# Fitting a helical minibinder to ribosomal protein uL6

The starting design was a 72-residue minibinder that laid two helices across the strands and loops of its target, large ribosomal subunit protein uL6.

Target sequence: MPRVELEIPEDVDAEQDHLDITVEGDNGSVTRRLWYPDIDVSVDGDTVVIESDEDNAKTMSTIGTFQSHIENMFHGVTEGWEYGMEVFYSHFPMQVNVEGDEVVIENFLGEKAPRRTTIHGDTDVEIDGEELTVSGPDIEAVGQTAADIEQLTRINDKDVRVFQDGVYITRKPNRGDA

Starting binder: SDEELEKEIERLIEKIKFYIKMSIDYIEYIEEYLEEGEDEENKEMIEQLKLFLEIAIKKLKRAIKKLIEKLQ

Structure prediction before any mutation:
């Protein structure tokens, strides 16, 4: 009978409401729905328990995935997740700003219309000159936001060797298995 | 603190790696255009790539200087 027990860090609170697990710490809160046939996820005292009566390969793999998700939630609400990004341009000074829940890029290759993407979840985008920091408690929201910003300046009909203007991910987070 | 310093050093190292990769990519692109011929279009592409290479090298130099300062 497969069973994984994850100790909840002292600086983290976890609760369950049906299929939703909510984890909270100094860096924020993350809620994630964890569902798979014959897998139970529960909070038992200071432990998150993932268990099943089935031990087939797919169930075992999904238990591992759920374990990773919960460990990422613990890390996200304490240490947080952070991407570093850089603005590159040659002739057209690109301007990157946050407007509400969007990142807005102006003057990309001299374009008059701005390019926009949504900031996901509780992700924070900080801009300091030509550097961006994309951070927050939810690894999926932070990662998607950084990826969306990088994709905003994608060009499909030009020689990409020459058209290098863009906003690039220069640093990705890792959990460090702590 | 020592932990904050280590994080700053790691961030600088990652930037340095990124700028080195970009610089190498631009050099390889320039070599490709040189092999394609000597027409005016290729010369213009090479000049644009040299500009990006200069930008990448300037960012690389800045990051290395900051790293050296942190290691003192």
């Amino acid at each position: 009978m497969p069973r994984v027990e994850l100790e909840i860090p002292e600086d983290v609170d976890a609760e369950q409401d049906h299929l939703d697990i909510t984890v909270e710490g100094d860096n924020g809160s993350v809620t994630r729905r964890l569902w798979y046939p014959d897998i139970d996820v529960s909070v038992d005292g200071d432990t998150v328990v993932i268990e099943s009566d089935e031990d087939n390969a797919k169930t075992m793999s999904t238990i591992g995935t759920f374990q990773s998700h919960i460990e990422n939630m613990f890390h996200g609400v304490t240490e947080g997740w952070e991407y570093g990004m850089e603005v590159f341009y040659s002739h057209f000074p690109m301007q990157v700003n946050v407007e509400g829940d969007e990142v807005v890029i102006e003057n990309f290759l001299g374009e008059k219309a701005p390019r926009r993407t949504t900031i996901h979840g509780d992700t924070d985008v900080e801009i300091d000159g030509e550097e961006l920091t994309v951070s927050g408690p939810d690894i999926e929201a932070v990662g998607q936001t950084a990826a969306d910003i990088e994709q905003l300046t994608r060009i499909n009909d030009k020689d990409v060797r020459v058209f290098q203007d863009g906003v690039y991910i220069t640093r990705k987070p890792n959990r460090g298995d702590a | 603190s020592d932990e904050e310093l280590e994080k700053e050093i790691e961030r600088l190292i990652e930037k340095i790696k990124f700028y080195i990769k970009m610089s190498i990519d631009y050099i390889e692109y320039i070599e490709e255009y040189l092999e394609e011929g000597e027409d005016e279009e290729n010369k213009e592409m090479i000049e644009q790539l040299k500009l990006f290479l200069e930008i990448a090298i300037k960012k690389l130099k800045r990051a290395i200087k900051k790293l050296i300062e942190k290691l003192q």

All structures and binding effects described here were computed, not measured.

On the binder's first helix, Phe18, Tyr19 and Met22 gathered around target Phe88, while Tyr29, Glu32 and Tyr33 met the target loop carrying Arg161. The second helix rested Leu51, Phe52 and Ile55 against target Ser90.

## Along the first helix

Tyr26Arg/Tyr29Gln was expected to weaken binding. Arg26 kept the tyrosine's hydrogen bond and packing with target Gln164, but Gln29 gave up target Arg161 and only grazed Gln164. Losing the ring against that arginine may have been the cost, and the starting design remained the parent sequence.

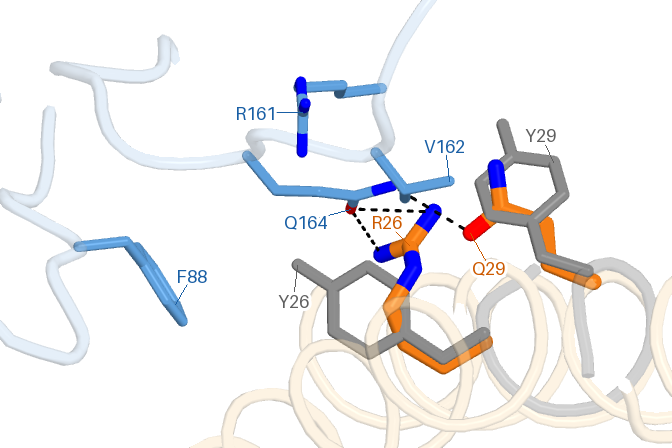
Tyr26Arg/Tyr29Gln near target Arg161 and Gln164, with old side chains in gray, new ones in orange and target residues in blue. Dashes in these pictures mark polar contacts in a single prediction; the text follows the consensus of the predictions, so the two can differ.

When Arg11Tyr/Tyr33Lys/Ala56Tyr was applied, predicted binding weakened sharply. Arg11 had formed a salt bridge with target Glu82, Tyr33 had hydrogen-bonded to target Asp159, and Ala56 had made no steady contact. The mutant could not be placed reliably, leaving its new contacts unknown.

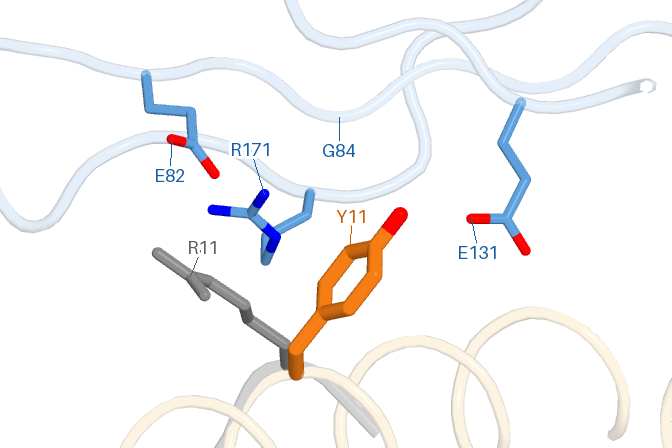
Arg11Tyr beside target Glu82, Glu131 and Arg171.

The Phe18Gln/Leu51Pro mutant was modelled as a far weaker binder than the parent sequence, with no dependable binding position. It removed the ring lying against target Phe88, Tyr168 and Thr170, and put a helix-disrupting proline where leucine had touched target Ser90 and His91. Either change could have been responsible.

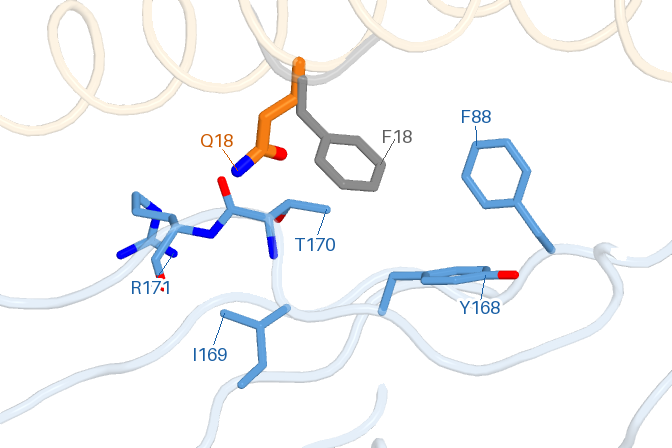
Phe18Gln laid onto the earlier design's pose, with target Phe88, Tyr168 and Thr170.

As far as predicted binding went, Ser23Leu/Tyr26Val/Met45Glu was highly detrimental, and the complex was uncertain. Ser23 had lacked a steady partner, but valine could not supply Tyr26's hydrogen bond to target Gln164, and glutamate brought a charge where Met45 had met the target's nonpolar Val162.

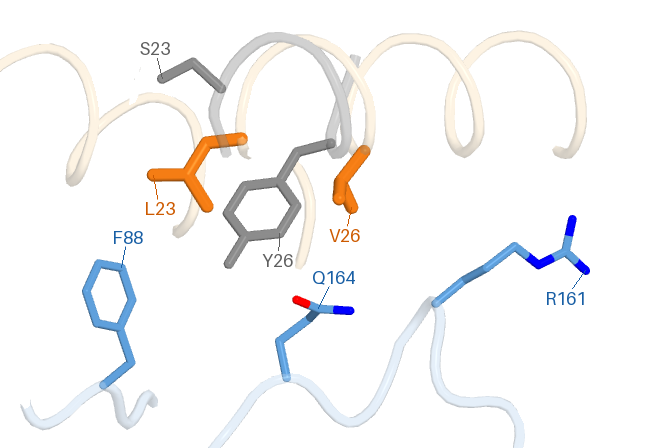
Tyr26Val and Ser23Leu laid onto the earlier design's pose, with target Phe88, Arg161 and Gln164.

After Lys15Arg/Tyr29Phe, the computed affinity was higher. Arg15 preserved the salt bridge to target Glu131 and Phe29 still leaned on target Arg161, while binder Tyr26 lost its hydrogen bond to target Gln164. These contacts did not explain the gain. Both replacements were carried into the new parent sequence.

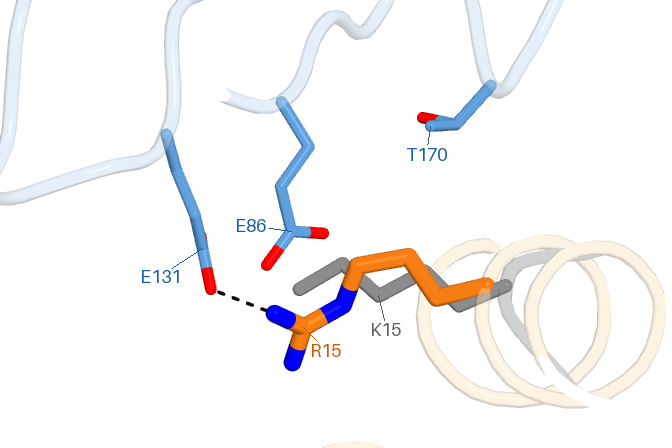
Lys15Arg with target Glu86, Glu131 and Thr170.

## The strand surface and its neighbouring loops

Phe18Trp/Met45Val in the binder weakened predicted binding. Trp18 covered the same target residues as phenylalanine had, and Val45 still reached target Val162. Elsewhere some polar contacts formed, but binder Tyr33 left target Val162 and binder Glu36 lost a salt bridge to target Arg161. The cause was unclear, and the pair was set aside.

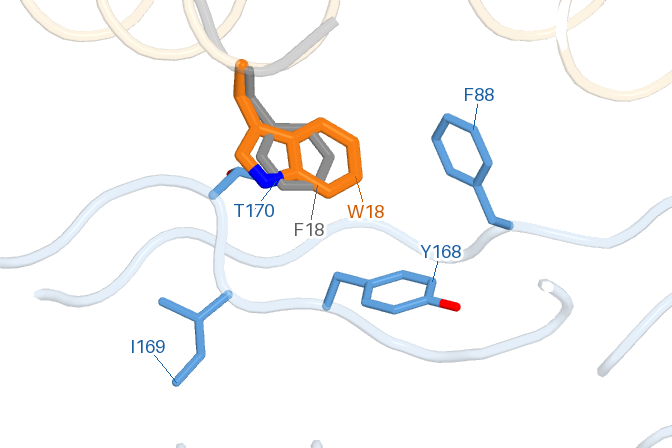
Phe18Trp among target Phe88, Tyr168, Ile169 and Thr170.

Arg11Asp/Phe29Glu was expected to weaken binding greatly, and no trustworthy complex emerged. Aspartate reversed the charge that had paired with target Glu82, probably causing repulsion. Glutamate might in principle have attracted target Arg161, but it removed the flat surface that had rested against it.

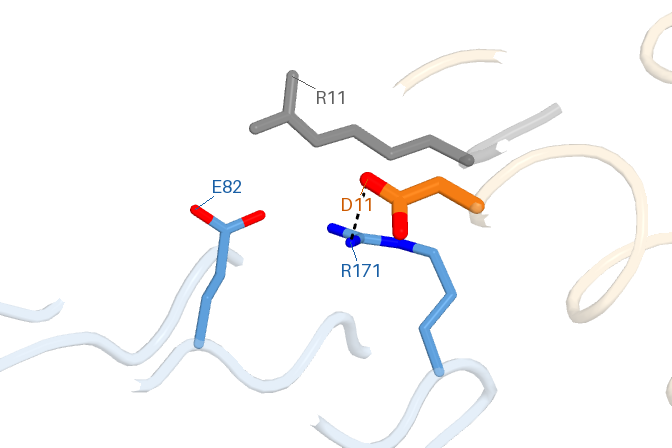
Arg11Asp with target Glu82 and Arg171.

With Phe18Trp/Gln48Glu applied, modelled binding stayed about the same. Trp18 added a contact with target Glu86 and a hydrogen bond to the backbone of target Ile169, something phenylalanine's ring, lacking an NH, could not offer. Glu48 retained glutamine's hydrogen bonds to target Ser90 and His91. Binder Tyr19 slipped off target Phe88, perhaps offsetting any gain, and the parent sequence was kept.

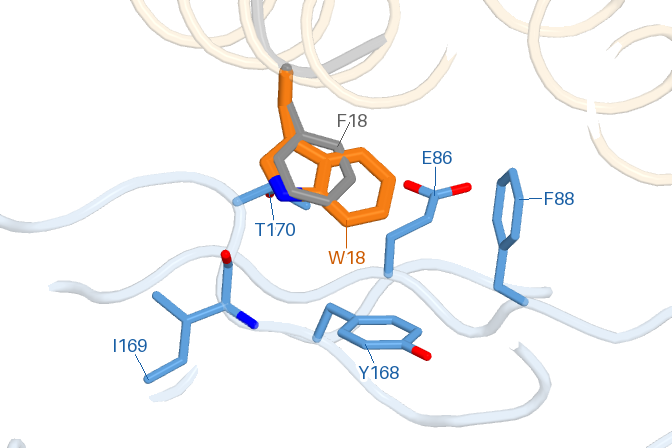
Phe18Trp with target Glu86, Phe88, Tyr168 and Ile169.

## Around target Ser90

The Arg15Ser/Phe29Tyr/Ile55Ser mutant was predicted to bind far more weakly than the parent sequence, and its placement was doubtful. Position 29 merely regained its original tyrosine. The serines seemed likelier causes, since they removed the charge facing target Glu131 and the nonpolar bulk against target Ser90.

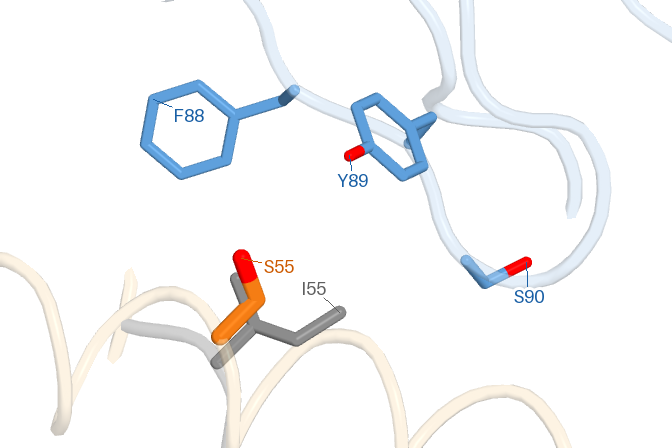
Ile55Ser beside target Phe88, Tyr89 and Ser90.

For computed binding, Tyr19Leu/Phe29Tyr/Phe52Gln was strongly detrimental, leaving no clear docking arrangement. Tyr19 had hydrogen-bonded to target Glu86 and touched target Phe88, while Phe52 had spanned target Tyr89, Ser90, Gln164 and Asp165. Leucine lacked the hydroxyl, and flexible glutamine was probably a poor substitute for a broad ring.

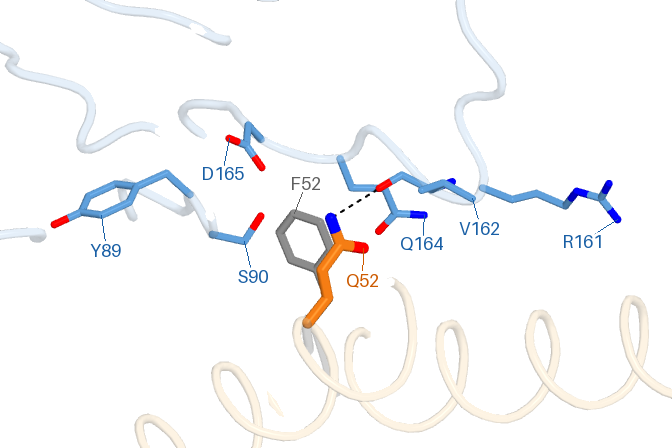
Phe52Gln with target Tyr89, Ser90, Gln164 and Asp165.

After Glu14Asp/Glu36Asp/Ile55Phe, the predicted affinity was much lower. The shorter acids may have fallen short of the glutamates' partners, target Arg171 and Arg161, and phenylalanine may have crowded the spot by target Ser90 where isoleucine had fitted. There was no reliable structure to test either idea.

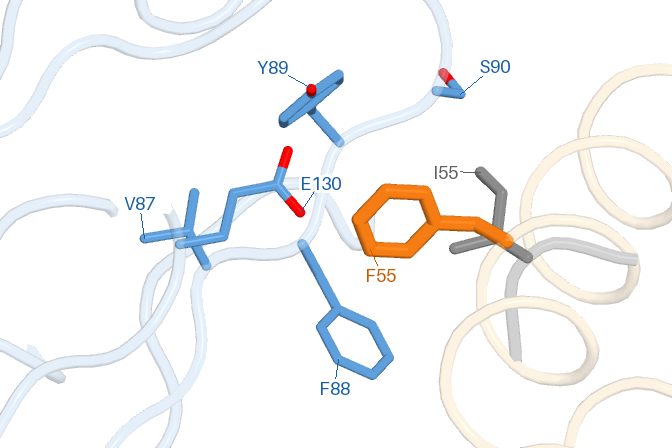
Ile55Phe near target Phe88, Ser90 and Glu130.

Arg15Lys/Tyr19Leu/Phe52Gln in the binder severely weakened modelled binding and left the interface unresolved. Lysine had already paired with target Glu131 in the starting design. Suspicion therefore fell on the aromatic losses at binder positions 19 and 52, which had now fared badly together in two settings.

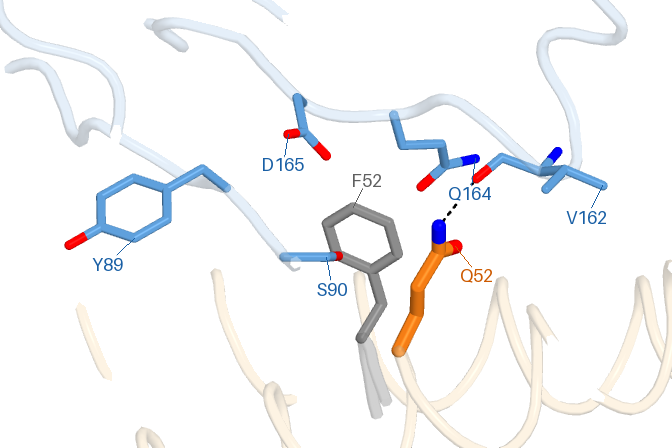
Phe52Gln among target Tyr89, Ser90, Val162 and Gln164.

Phe29Gln/Gln48Thr was expected to reduce binding substantially, and its fit could not be established. It took away the ring against target Arg161, while threonine may have been too short to reproduce Gln48's hydrogen bonds to target Ser90 and His91.

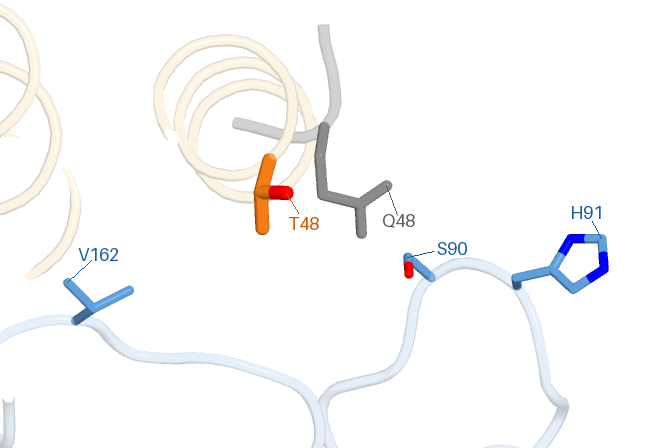
Gln48Thr with target Ser90, His91 and Val162.

## The target's Phe88 patch and Arg161 loop

When Glu14Phe/Phe18Ile was applied, predicted binding fell steeply, with no convincing orientation on the target. Glu14 had lain against target Arg171, where a negative charge was plausibly welcome. Branched isoleucine probably covered target Phe88 and Tyr168 less well than Phe18 had, and adding a ring one turn away did not rescue the mutant.

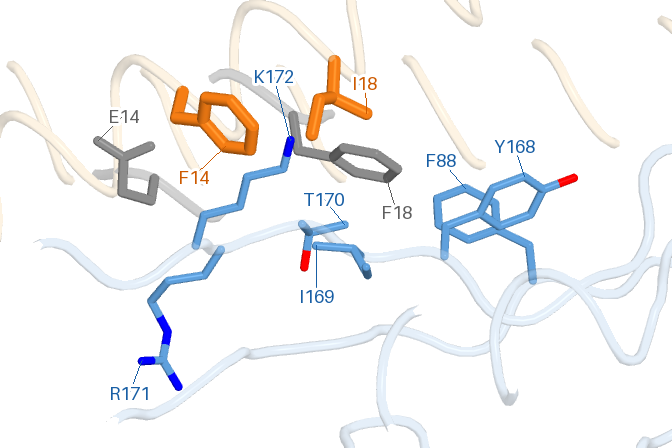
Phe18Ile and Glu14Phe with target Phe88, Tyr168 and Arg171.

The Phe18Leu/Phe52Gln mutant was computed to be a much weaker binder than the parent sequence, and its geometry was uncertain. Each helix lost a ring, one from the target's Phe88 patch and one from between its Ser90 and Gln164 loops. Their separate costs could not be told apart.

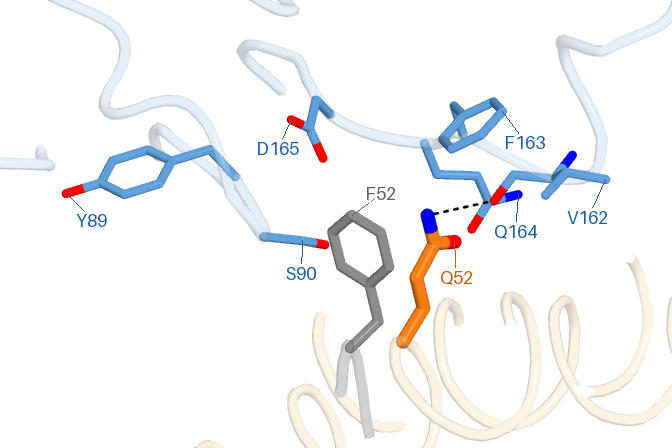
Phe52Gln beside target Tyr89, Ser90, Phe163 and Gln164.

As far as predicted binding went, Phe18Trp/Tyr33Gln/Met45Val was highly beneficial, and all three replacements were kept. Trp18 held the aromatic patch and hydrogen-bonded to the backbone of target Ile169, while Val45 maintained the contact with target Val162. Gln33 made no lasting contact, giving up tyrosine's hold on target Asp159, Arg161 and Val162. Meanwhile, binder Tyr26 shifted from target Gln164 to Arg161 and Val162, and binder Arg15 gained a salt bridge to target Glu86.

This mutant differed from the unfavorable Phe18Trp/Met45Val only by Tyr33Gln, so that replacement made the difference in this background. Removing the bulky tyrosine may have let the binder and the target loop settle together more comfortably. Whether it would have helped alone was untested, and the earlier mutant containing Tyr33Lys had fared badly.

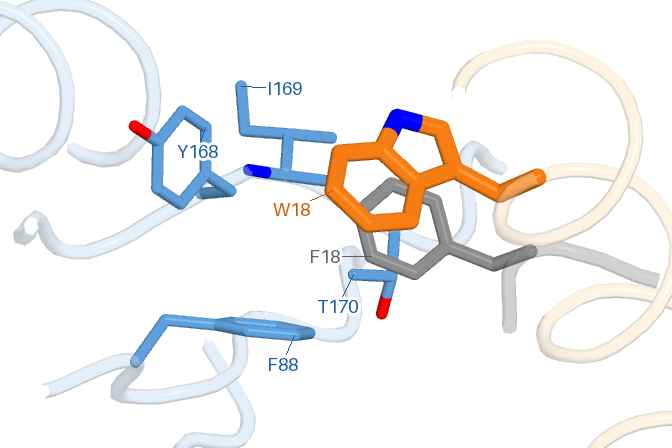
Phe18Trp against target Phe88, Tyr168, Ile169 and Thr170.

## What the uL6 surface asked for

The best design overall carried Lys15Arg/Phe18Trp/Tyr29Phe/Tyr33Gln/Met45Val. It was predicted to bind far better than the starting design, with a confidently modelled interface.

Final binder: SDEELEKEIERLIERIKWYIKMSIDYIEFIEEQLEEGEDEENKEVIEQLKLFLEIAIKKLKRAIKKLIEKLQ

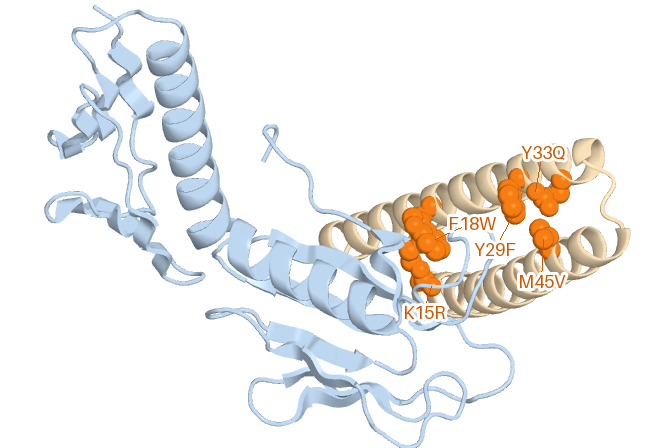
The whole final complex, with the target in pale blue, the binder in pale orange and side chains that differ from the start as orange spheres.

The predictions favored an aromatic and nonpolar centre. Binder Trp18, Tyr19, Phe52 and Ile55 surrounded target Phe88, while binder Leu51, Phe52 and Ile55 met target Phe163. At the target's Arg161 and Val162, the preferred combination had rings at binder positions 26 and 29, a small nonpolar residue at 45 and an unengaged glutamine at 33.

Around that centre, the models favored complementary charges. Binder Arg11, Arg15, Lys59 and Arg62 engaged the target's Glu82, Glu86, Glu130 and Glu131, and binder Glu32 paired with target Arg161.

The predictions argued against removing the rings at binder positions 18, 19, 26, 29 and 52, placing acids at 11 or 45, shortening Gln48, putting proline in the second helix, or swapping Ile55 for something much smaller or larger. Each of those replacements came with others, so these cautions rested on combinations and left the blame for any single position uncertain.